# A nanobody against 50S ribosomal protein L35Ae

The target is 50S ribosomal protein L35Ae from Candidatus Lokiarchaeota.

Target sequence: MSDIVIGLKGSIVNYRMSKKIIHPRFSILMFDGITTRTDAGKKLLGHTVHWTTSSGKVMKGKITRVHGNNGAVCAHFKDGGLPGQAFGTKVTIVK

Starting nanobody, numbered sequentially along the chain: QVQLVESGGGLVQPGRSLRLSCAASGYELNIPLWAWYRQAPGKQRELVASINYNGGAYYADSVKGRFTISRDNGKNTVYLQMNSLKPEDTAVYYCNVFGRDYWGQGTQVTVSS

Predicted starting complex, target first:
């Protein structure tokens, strides 16, 4: 029960970046209650997330990497990156 | 060797403002992502705000509309303008190069009558 993350919400924190270069198809996420690299790796990797636009379109991403030591992860949105207006809004783990 | 030095903390009354600064040394001027975290006694460290090189910013819900993150790329410095401070903002504030394990010693902010 404590390892079930379907429905868990997270915040879109920023894009993945390489120095000055934005990688717009990769967004950095932080999920409620996940604050360590170990928990992020064990509980979040491989899961699918949804972000819903203001018009109701669903953007789908997959959590592919742990980012840093404080629980952040990177999600790959292969069909198009999230817009900058998505920062501070929520994603949900759906599978 | 990267060093991060936070400053600007203090004891203030509710409703007042503080401006925190953090300067990096030993790091290139192209810091991709800055972050401010805070940690209150007995609580987990939480992300407060982040800002990318182009100015794209994130704010935690608890500080939206009151705090503003900004950066000066020429000085390798990040700022946090904290307006309308509340007792629940009391914490040690840390700057961080987001995604890296580089932390300063923090600066204490105390909001109390």
């Amino acid at each position: 029960m404590s390892d079930i993350v379907i429905g868990l919400k997270g915040s879109i924190v920023n894009y993945r970046m390489s120095k000055k270069i934005i990688h717009p198809r990769f967004s950095i996420l932080m999920f409620d209650g996940i604050t360590t690299r170990t928990d992020a790796g064990k509980k979040l990797l491989g899961h699918t997330v949804h972000w819903t636009t203001s018009s109701g379109k669903v953007m789908k991403g997959k959590i592919t990497r742990v980012h840093g030591n404080n629980g952040a992860v990177c999600a790959h949105f292969k069909d198009g990156g999230l817009p900058g207006q998505a920062f501070g809004t929520k994603v949900t783990i759906v599978k | 060797q990267v060093q991060l030095v936070e400053s600007g903390g203090g004891l203030v009354q509710p409703g007042r403002s503080l401006r925190l600064s953090c300067a990096a040394s030993g790091y290139e001027l192209n810091i991709p992502l800055w972050a401010w975290y805070r940690q209150a006694p007995g609580k987990q460290r939480e992300l407060v705000a982040s800002i990318n090189y182009n100015g794209g910013a994130y704010y935690a819900d608890s500080v939206k509309g009151r705090f503003t993150i900004s950066r000066d790329n020429g000085k390798n410095t990040v700022y946090l303008q904290m307006n309308s401070l509340k007792p629940e903002d009391t914490a040690v504030y840390y700057c961080n190069v987001f995604g890296r394990d580089y932390w300063g010693q923090g600066t204490q902010v105390t909001v109390s009558s």

All structures and effects on binding are computed rather than measured, and may be mistaken.

## The CDR3 edge

The first design carries D101R in the nanobody's CDR3, and it is predicted to destabilize the complex severely. The original Asp101 only grazes target Asn69, yet with arginine the binder cannot be placed reliably. So light a contact does not explain the result, though the new positive charge directly beside the binder's Arg100 may be unfavorable. The starting design remains the incumbent.

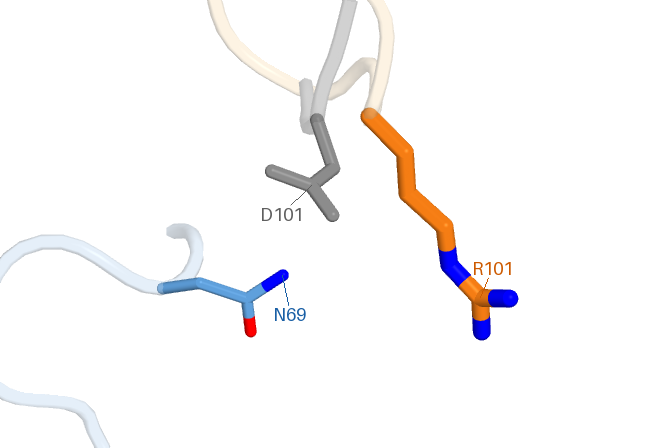
D101R near target Asn69, laid onto the earlier pose, with the old side chain gray, the new one orange and target residues blue. Only one of the repeated predictions is pictured each time, with dashes for its possible hydrogen bonds; a bond that most other predictions lack is treated as absent in the text.

## CDR2 and the neighboring CDR1

With Y53N and Y58L together in CDR2, predicted affinity falls sharply. In the incumbent, Tyr53 lies against target Lys20, while Tyr58 covers target Ser11, Val13 and Gly88. The variant has no dependable binding mode. Both substitutions replace a broad ring with a smaller side chain, so lost packing is a plausible cause, but their shares cannot be separated.

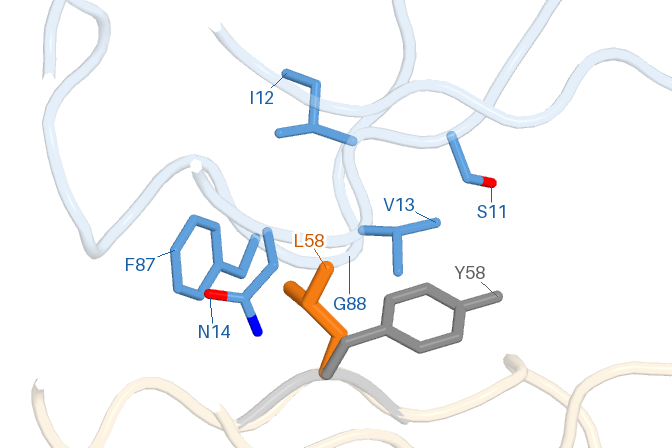
Y58L laid onto the earlier pose, near target Ser11, Val13 and Gly88.

The next design combines Y53W and G56P, and the modelled interface deteriorates greatly. Besides the contact of Tyr53 with target Lys20, this pair puts at risk a hydrogen bond from the binder's Gly56 backbone to target Asn14. Tryptophan needs more room than tyrosine, while proline restricts the backbone and lacks an amide hydrogen. Either could explain why no clear placement emerges.

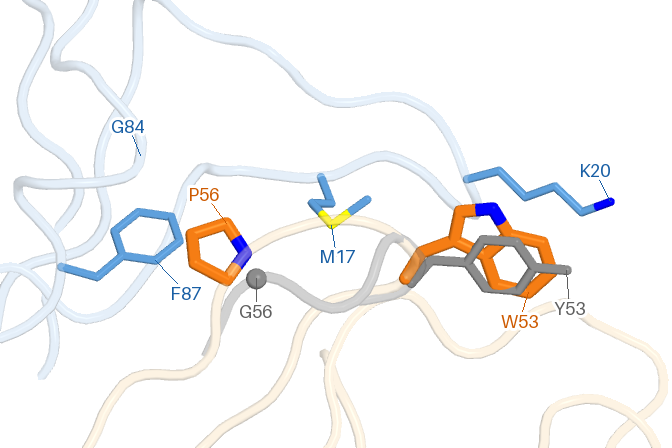
Y53W and G56P laid onto the earlier pose, with target Met17, Lys20, Gly84 and Phe87.

S50R, also in CDR2, is predicted to destabilize the complex strongly. The incumbent's Ser50 hydrogen-bonds to target Asn14 and to the backbone of target Val13, which puts it very close to a target strand. Arginine can donate hydrogen bonds too, but it is probably too long for this space, and the binder's position becomes uncertain.

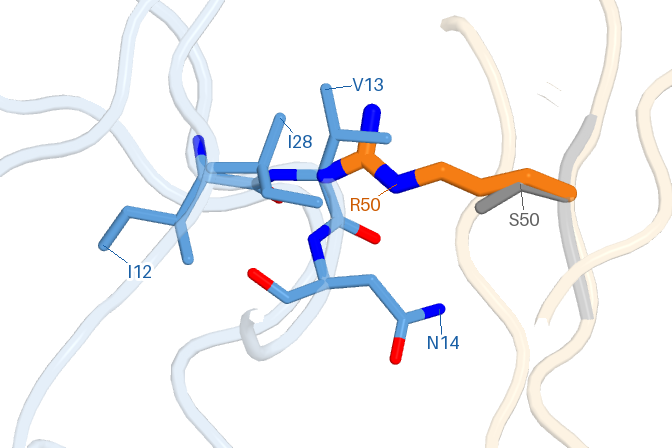
S50R laid onto the earlier pose, beside target Val13 and Asn14.

Y53D alone brings a steep fall in predicted affinity. A carboxylate might seem a natural partner for target Lys20, but the variant finds no convincing fit. Lysine has a long hydrocarbon stem as well as a charged tip. The binder's Tyr53 probably offers that stem a flat surface, which a short, charged aspartate cannot supply.

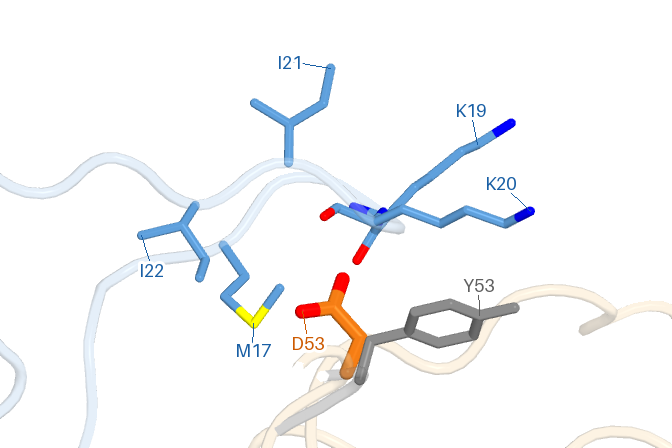
Y53D laid onto the earlier pose, near target Met17, Lys19 and Lys20.

When Y58K is the only substitution, the modelled interface deteriorates badly. The binder's Tyr58 spreads across target Ser11, Val13 and Gly88, an uncharged patch of small side chains, whereas the lysine variant cannot be docked with any certainty. A flexible, charged chain is presumably a poor replacement for a rigid ring on this shallow surface.

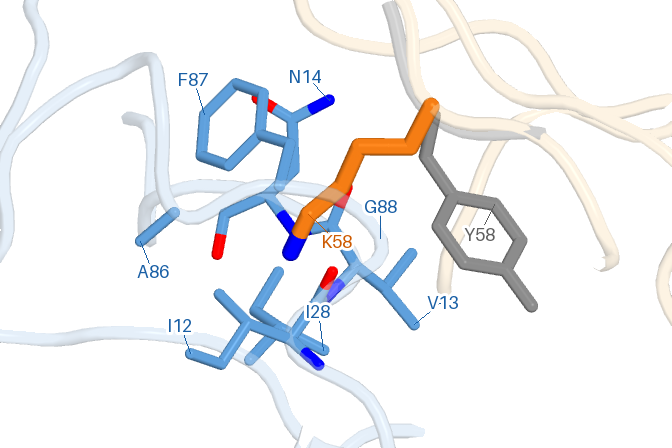
Y58K laid onto the earlier pose, with target Val13, Phe87 and Gly88.

Pairing N30P in CDR1 with G56N in CDR2 is predicted to destabilize the complex greatly. The incumbent's Asn30 rests against target Lys20, and its Gly56 backbone bonds to target Asn14. The variant's contacts cannot be established. Proline may distort CDR1, or asparagine may be poorly accommodated at position 56. None of the substitutions so far is carried forward.

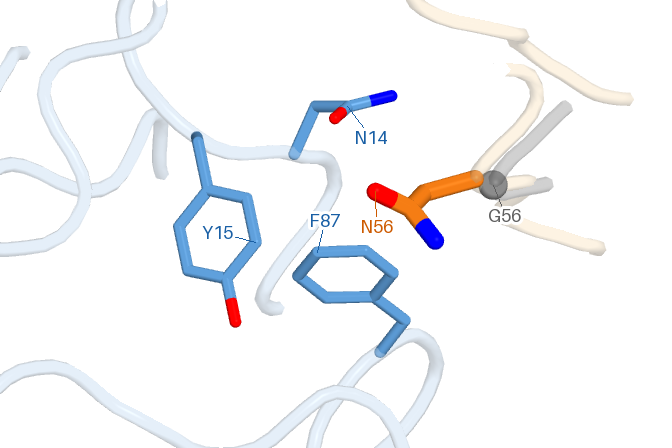
G56N with target Asn14, Tyr15 and Phe87.

With S50T and N54Y, both in CDR2, predicted affinity rises sharply. Thr50 keeps the serine's hydrogen bonds to target Asn14 and the Val13 backbone, and now also presses against Val13, as its extra methyl group would allow. Where Asn54 only brushed target Ile22, Tyr54 lies against both Ile22 and Lys20 and hydrogen-bonds to the Lys20 backbone.

Elsewhere, binder Leu33 loses contact with target Met17, and binder Leu47 with target Met30. The added packing and hydrogen bonding appear to outweigh these losses, although neither substitution can be credited alone. This design becomes the incumbent.

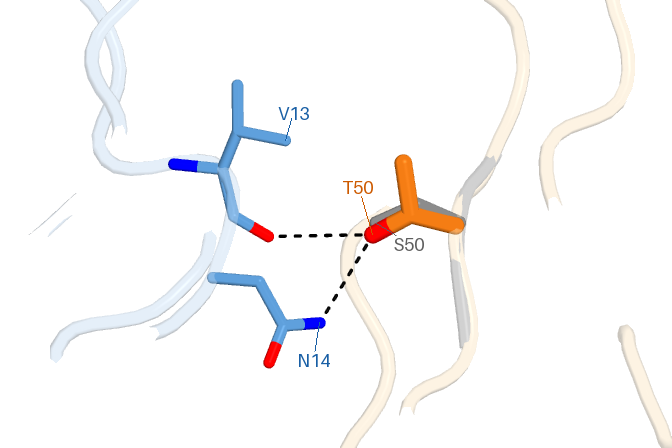
S50T beside target Val13 and Asn14.

## The face formed by the three loops

Y54F in CDR2 and F98D in CDR3 together make the modelled interface deteriorate severely. Phe54 lacks the tyrosine's hydrogen bond to the target Lys20 backbone and lies instead against target Tyr15, Ile22 and Phe87. Asp98 hydrogen-bonds to target His67, but gives up the packing of Phe98 against Val13, Ile28, His67 and Ala72.

The whole binder shifts. It picks up contacts with target Met30, Asn70 and Phe87, while losing others, including the bond from its Thr50 to the target Val13 backbone. Putting a charge on a largely hydrophobic patch is probably costly, though the missing tyrosine hydroxyl may also contribute.

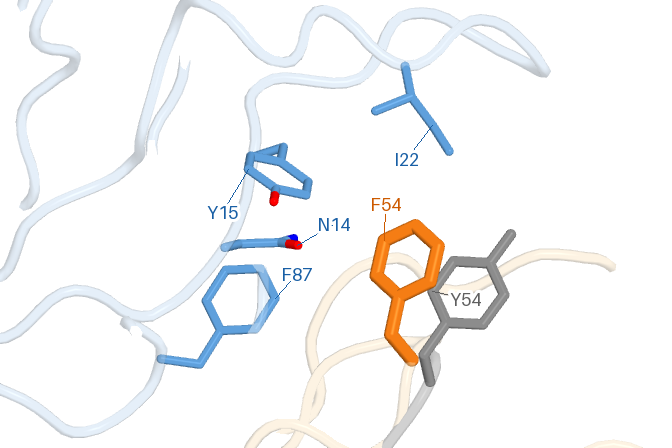
Y54F, with the old binder laid onto the new pose, among target Asn14, Tyr15, Ile22 and Phe87.

For T50Y with the CDR3 substitution G99T, predicted affinity drops far below the incumbent's. Thr50 fits closely against target Val13 and Asn14, while Gly99 skims target His67, Gly68 and Asn69. The variant has no well-defined placement. Tyrosine may overfill position 50, as arginine seemed to, but adding a branched side chain at position 99 could also interfere.

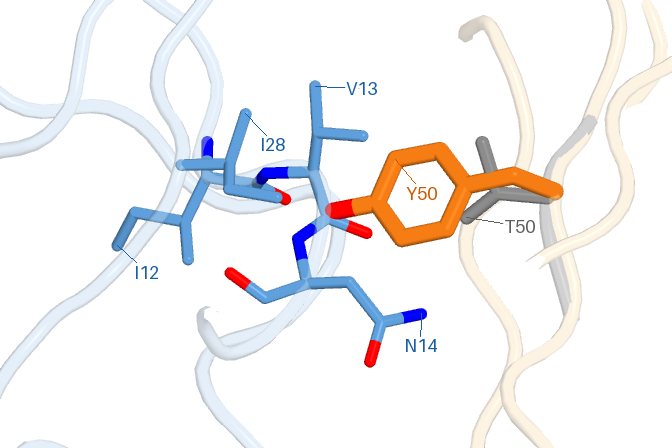
T50Y laid onto the earlier pose, near target Val13, Asn14 and Ile28.

Y53I is predicted to destabilize the complex by a wide margin. The binder can still be placed, but Ile53 makes only glancing contact with target Met17 and Lys20, where Tyr53 lay firmly against Lys20. Taken with the aspartate result, this suggests that the position needs tyrosine's shape and reach, and that hydrophobicity alone is insufficient.

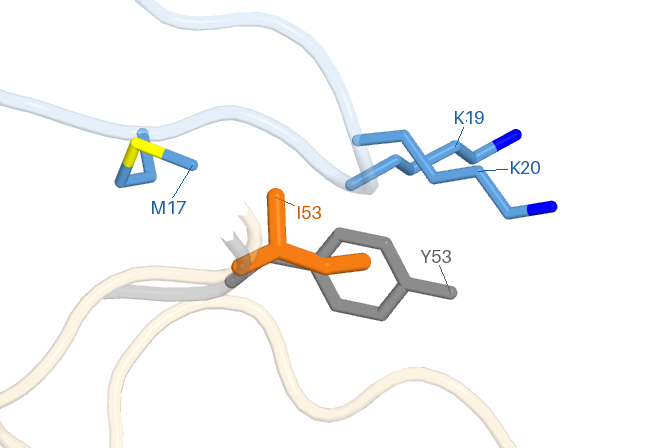
Y53I with target Met17, Lys19 and Lys20.

The modelled interface also deteriorates greatly with P32D in CDR1 and G56I in CDR2. The incumbent's Pro32 touches target Met17 and Lys19, and its Gly56 backbone bonds to target Asn14. No trustworthy arrangement is found for the variant. Aspartate removes a rigid, nonpolar ring, and isoleucine branches close to the backbone, so either could disturb its loop.

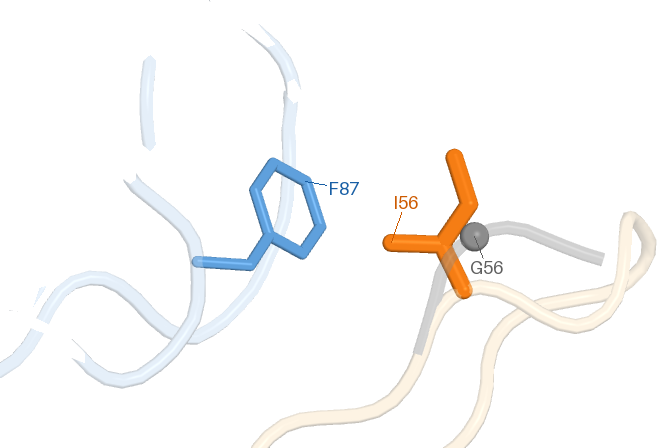
G56I near target Phe87.

## CDR3 and CDR2 at the target's loops

Combining R100S and D101R in CDR3 is predicted to stabilize the complex. Arg100 had no persistent contact with the target, whereas Ser100 hydrogen-bonds through its backbone to target Asn70. Arg101 lies against target Asn69 and hydrogen-bonds to it, and the binder's Gly99 backbone gains hydrogen bonds with Asn69 as well.

D101R was strongly unfavorable in the starting design, so its effect may depend on context. Removing the adjacent arginine could let CDR3 settle against the target loop, although CDR2 has also changed since then. Both substitutions pass into the new incumbent.

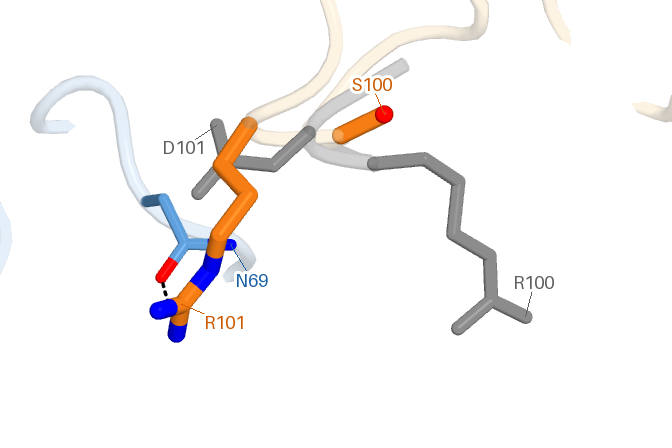
R100S and D101R beside target Asn69.

With I51F and Y54W in CDR2, predicted affinity falls steeply. Ile51 has only marginal contact with target Asn14, but Tyr54 fits against target Lys20 and Ile22 and bonds to the Lys20 backbone. The variant's position on the target is unresolved. Tryptophan may fail to reproduce the tyrosine's geometry, or phenylalanine may crowd the base of the loop.

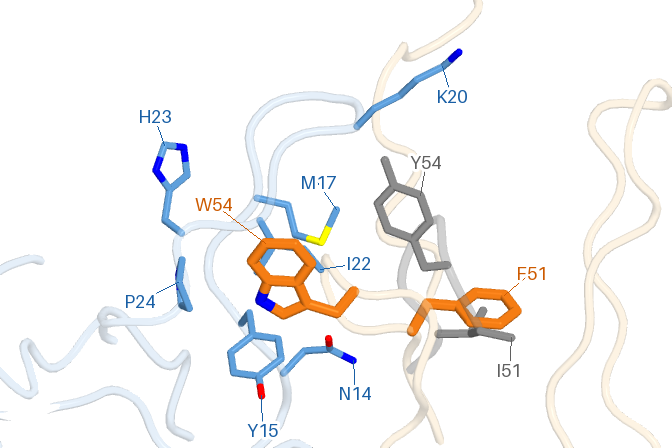
I51F and Y54W laid onto the earlier pose, with target Asn14, Lys20 and Ile22.

S100D causes a large deterioration of the modelled interface. Asp100 retains the backbone hydrogen bond to target Asn70, so the local contacts do not explain the outcome. The losses lie farther away: binder Pro32 leaves target Lys19, and binder Thr50 loses its bond to target Asn14. The new charge may subtly alter how the binder sits.

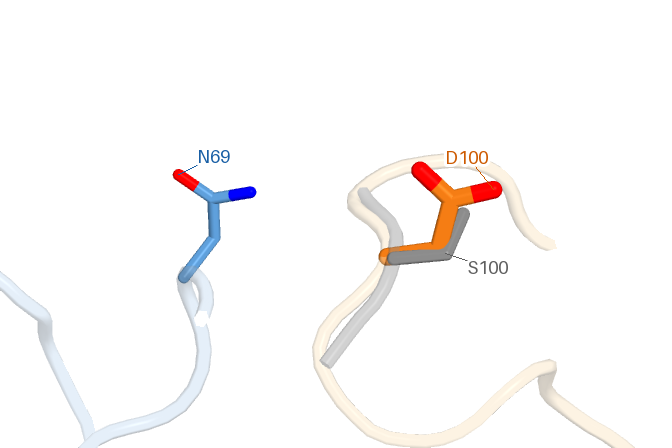
S100D near target Asn69.

Predicted affinity rises with G56M in CDR2. Met56 preserves the glycine's backbone hydrogen bond to target Asn14 and adds packing against target Tyr15 and Phe87. A flexible, unbranched, nonpolar side chain probably suits these aromatic rings well. Proline, asparagine and isoleucine appeared here only alongside other substitutions, so those designs never established that glycine was required. Met56 joins the incumbent.

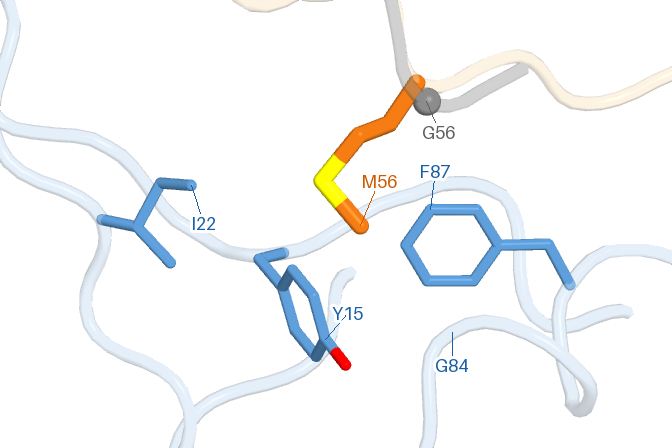
G56M with target Tyr15, Ile22, Gly84 and Phe87.

## The center and rim of the interface

N52R with Y58N, both in CDR2, is predicted to destabilize the complex severely. The incumbent's Asn52 hydrogen-bonds to target Asn14 and nestles against Asn14 and Met17, while its Tyr58 covers target Ser11, Val13, Phe87 and Gly88. The variant yields no credible binding mode. Arginine may crowd a compact polar site while asparagine leaves the tyrosine's patch uncovered, but the effects are not separated.

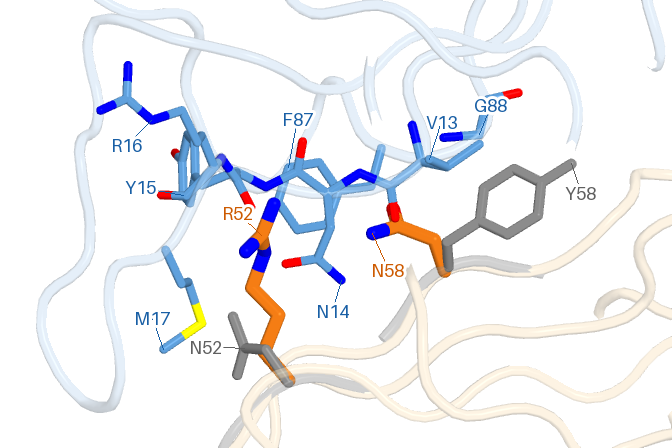
N52R and Y58N laid onto the earlier pose, near target Val13, Asn14, Met17, Phe87 and Gly88.

With P32I in CDR1, the modelled interface deteriorates. The binder's Pro32 rests against target Lys19, whereas Ile32 keeps no lasting contact with the target. Both residues are nonpolar, so the difference may come from proline's ring holding the loop in a shape that meets the lysine. Proline is retained.

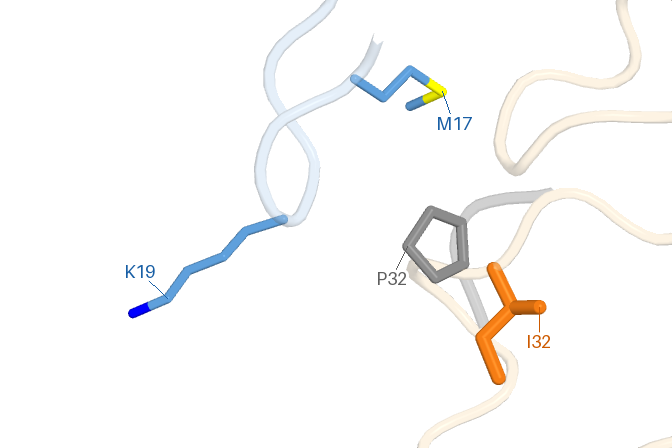
P32I with target Met17 and Lys19.

R101N in CDR3 lowers predicted affinity. In the current incumbent, Arg101 simply lies along target Asn69. Asn101 forms a hydrogen bond to that residue instead, but the binder's Gly99 loses a backbone bond to it. The longer side chain may help seat the loop, a role that the new hydrogen bond apparently does not replace. Arginine stays.

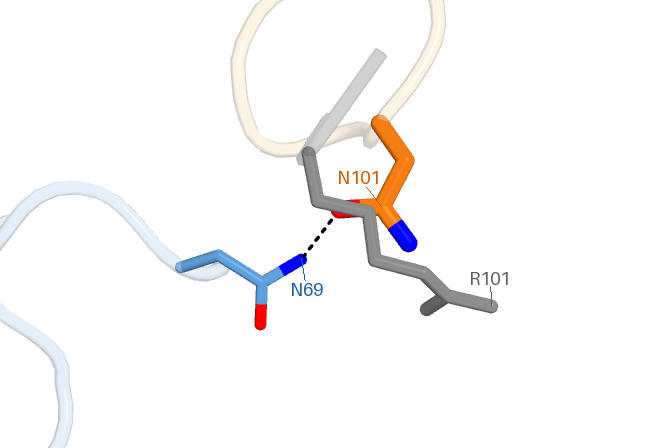
R101N beside target Asn69.

## The complex as a whole

The best design overall carries S50T, N54Y, G56M, R100S and D101R. Its predicted affinity is far above that of the starting nanobody, and its interface is modelled with confidence.

Final sequence: QVQLVESGGGLVQPGRSLRLSCAASGYELNIPLWAWYRQAPGKQRELVATINYYGMAYYADSVKGRFTISRDNGKNTVYLQMNSLKPEDTAVYYCNVFGSRYWGQGTQVTVSS

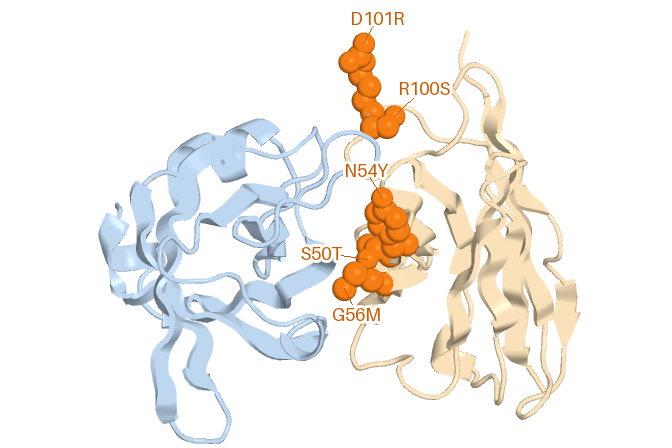
The whole final complex, with the target pale blue, the binder pale orange and side chains that differ from the start shown as orange spheres.

## What the target asks of a binder

The predictions favor compact polar residues against target Val13 and Asn14, supplied by binder Thr50 and Asn52, with larger side chains around them. Binder Tyr53 and Tyr54 meet the target loop containing Lys20 and Ile22. Tyr58 covers the patch around target Val13 and Gly88, and the flexible Met56 reaches target Tyr15 and Phe87. Binder Phe98 occupies the largely hydrophobic surface around target Val13, Ile28, Met30 and Ala72.

At the rim, the predictions favor binder Pro32 against target Lys19. They also favor a CDR3 whose backbone can hydrogen-bond to target Asn69 and Asn70, with glycine at position 99, a small neutral serine at 100 and arginine at 101.

The models argue against bulky residues at binder position 50, aspartate or isoleucine at 53, lysine at 58, aspartate at 100 and adjacent arginines at 100 and 101. Replacing Asn52, Tyr54 or Phe98 also looks risky, though that evidence comes only from paired substitutions. In general, predicted affinity rises when new contacts are added while the hydrogen bonds to target Val13 and Asn14 stay in place.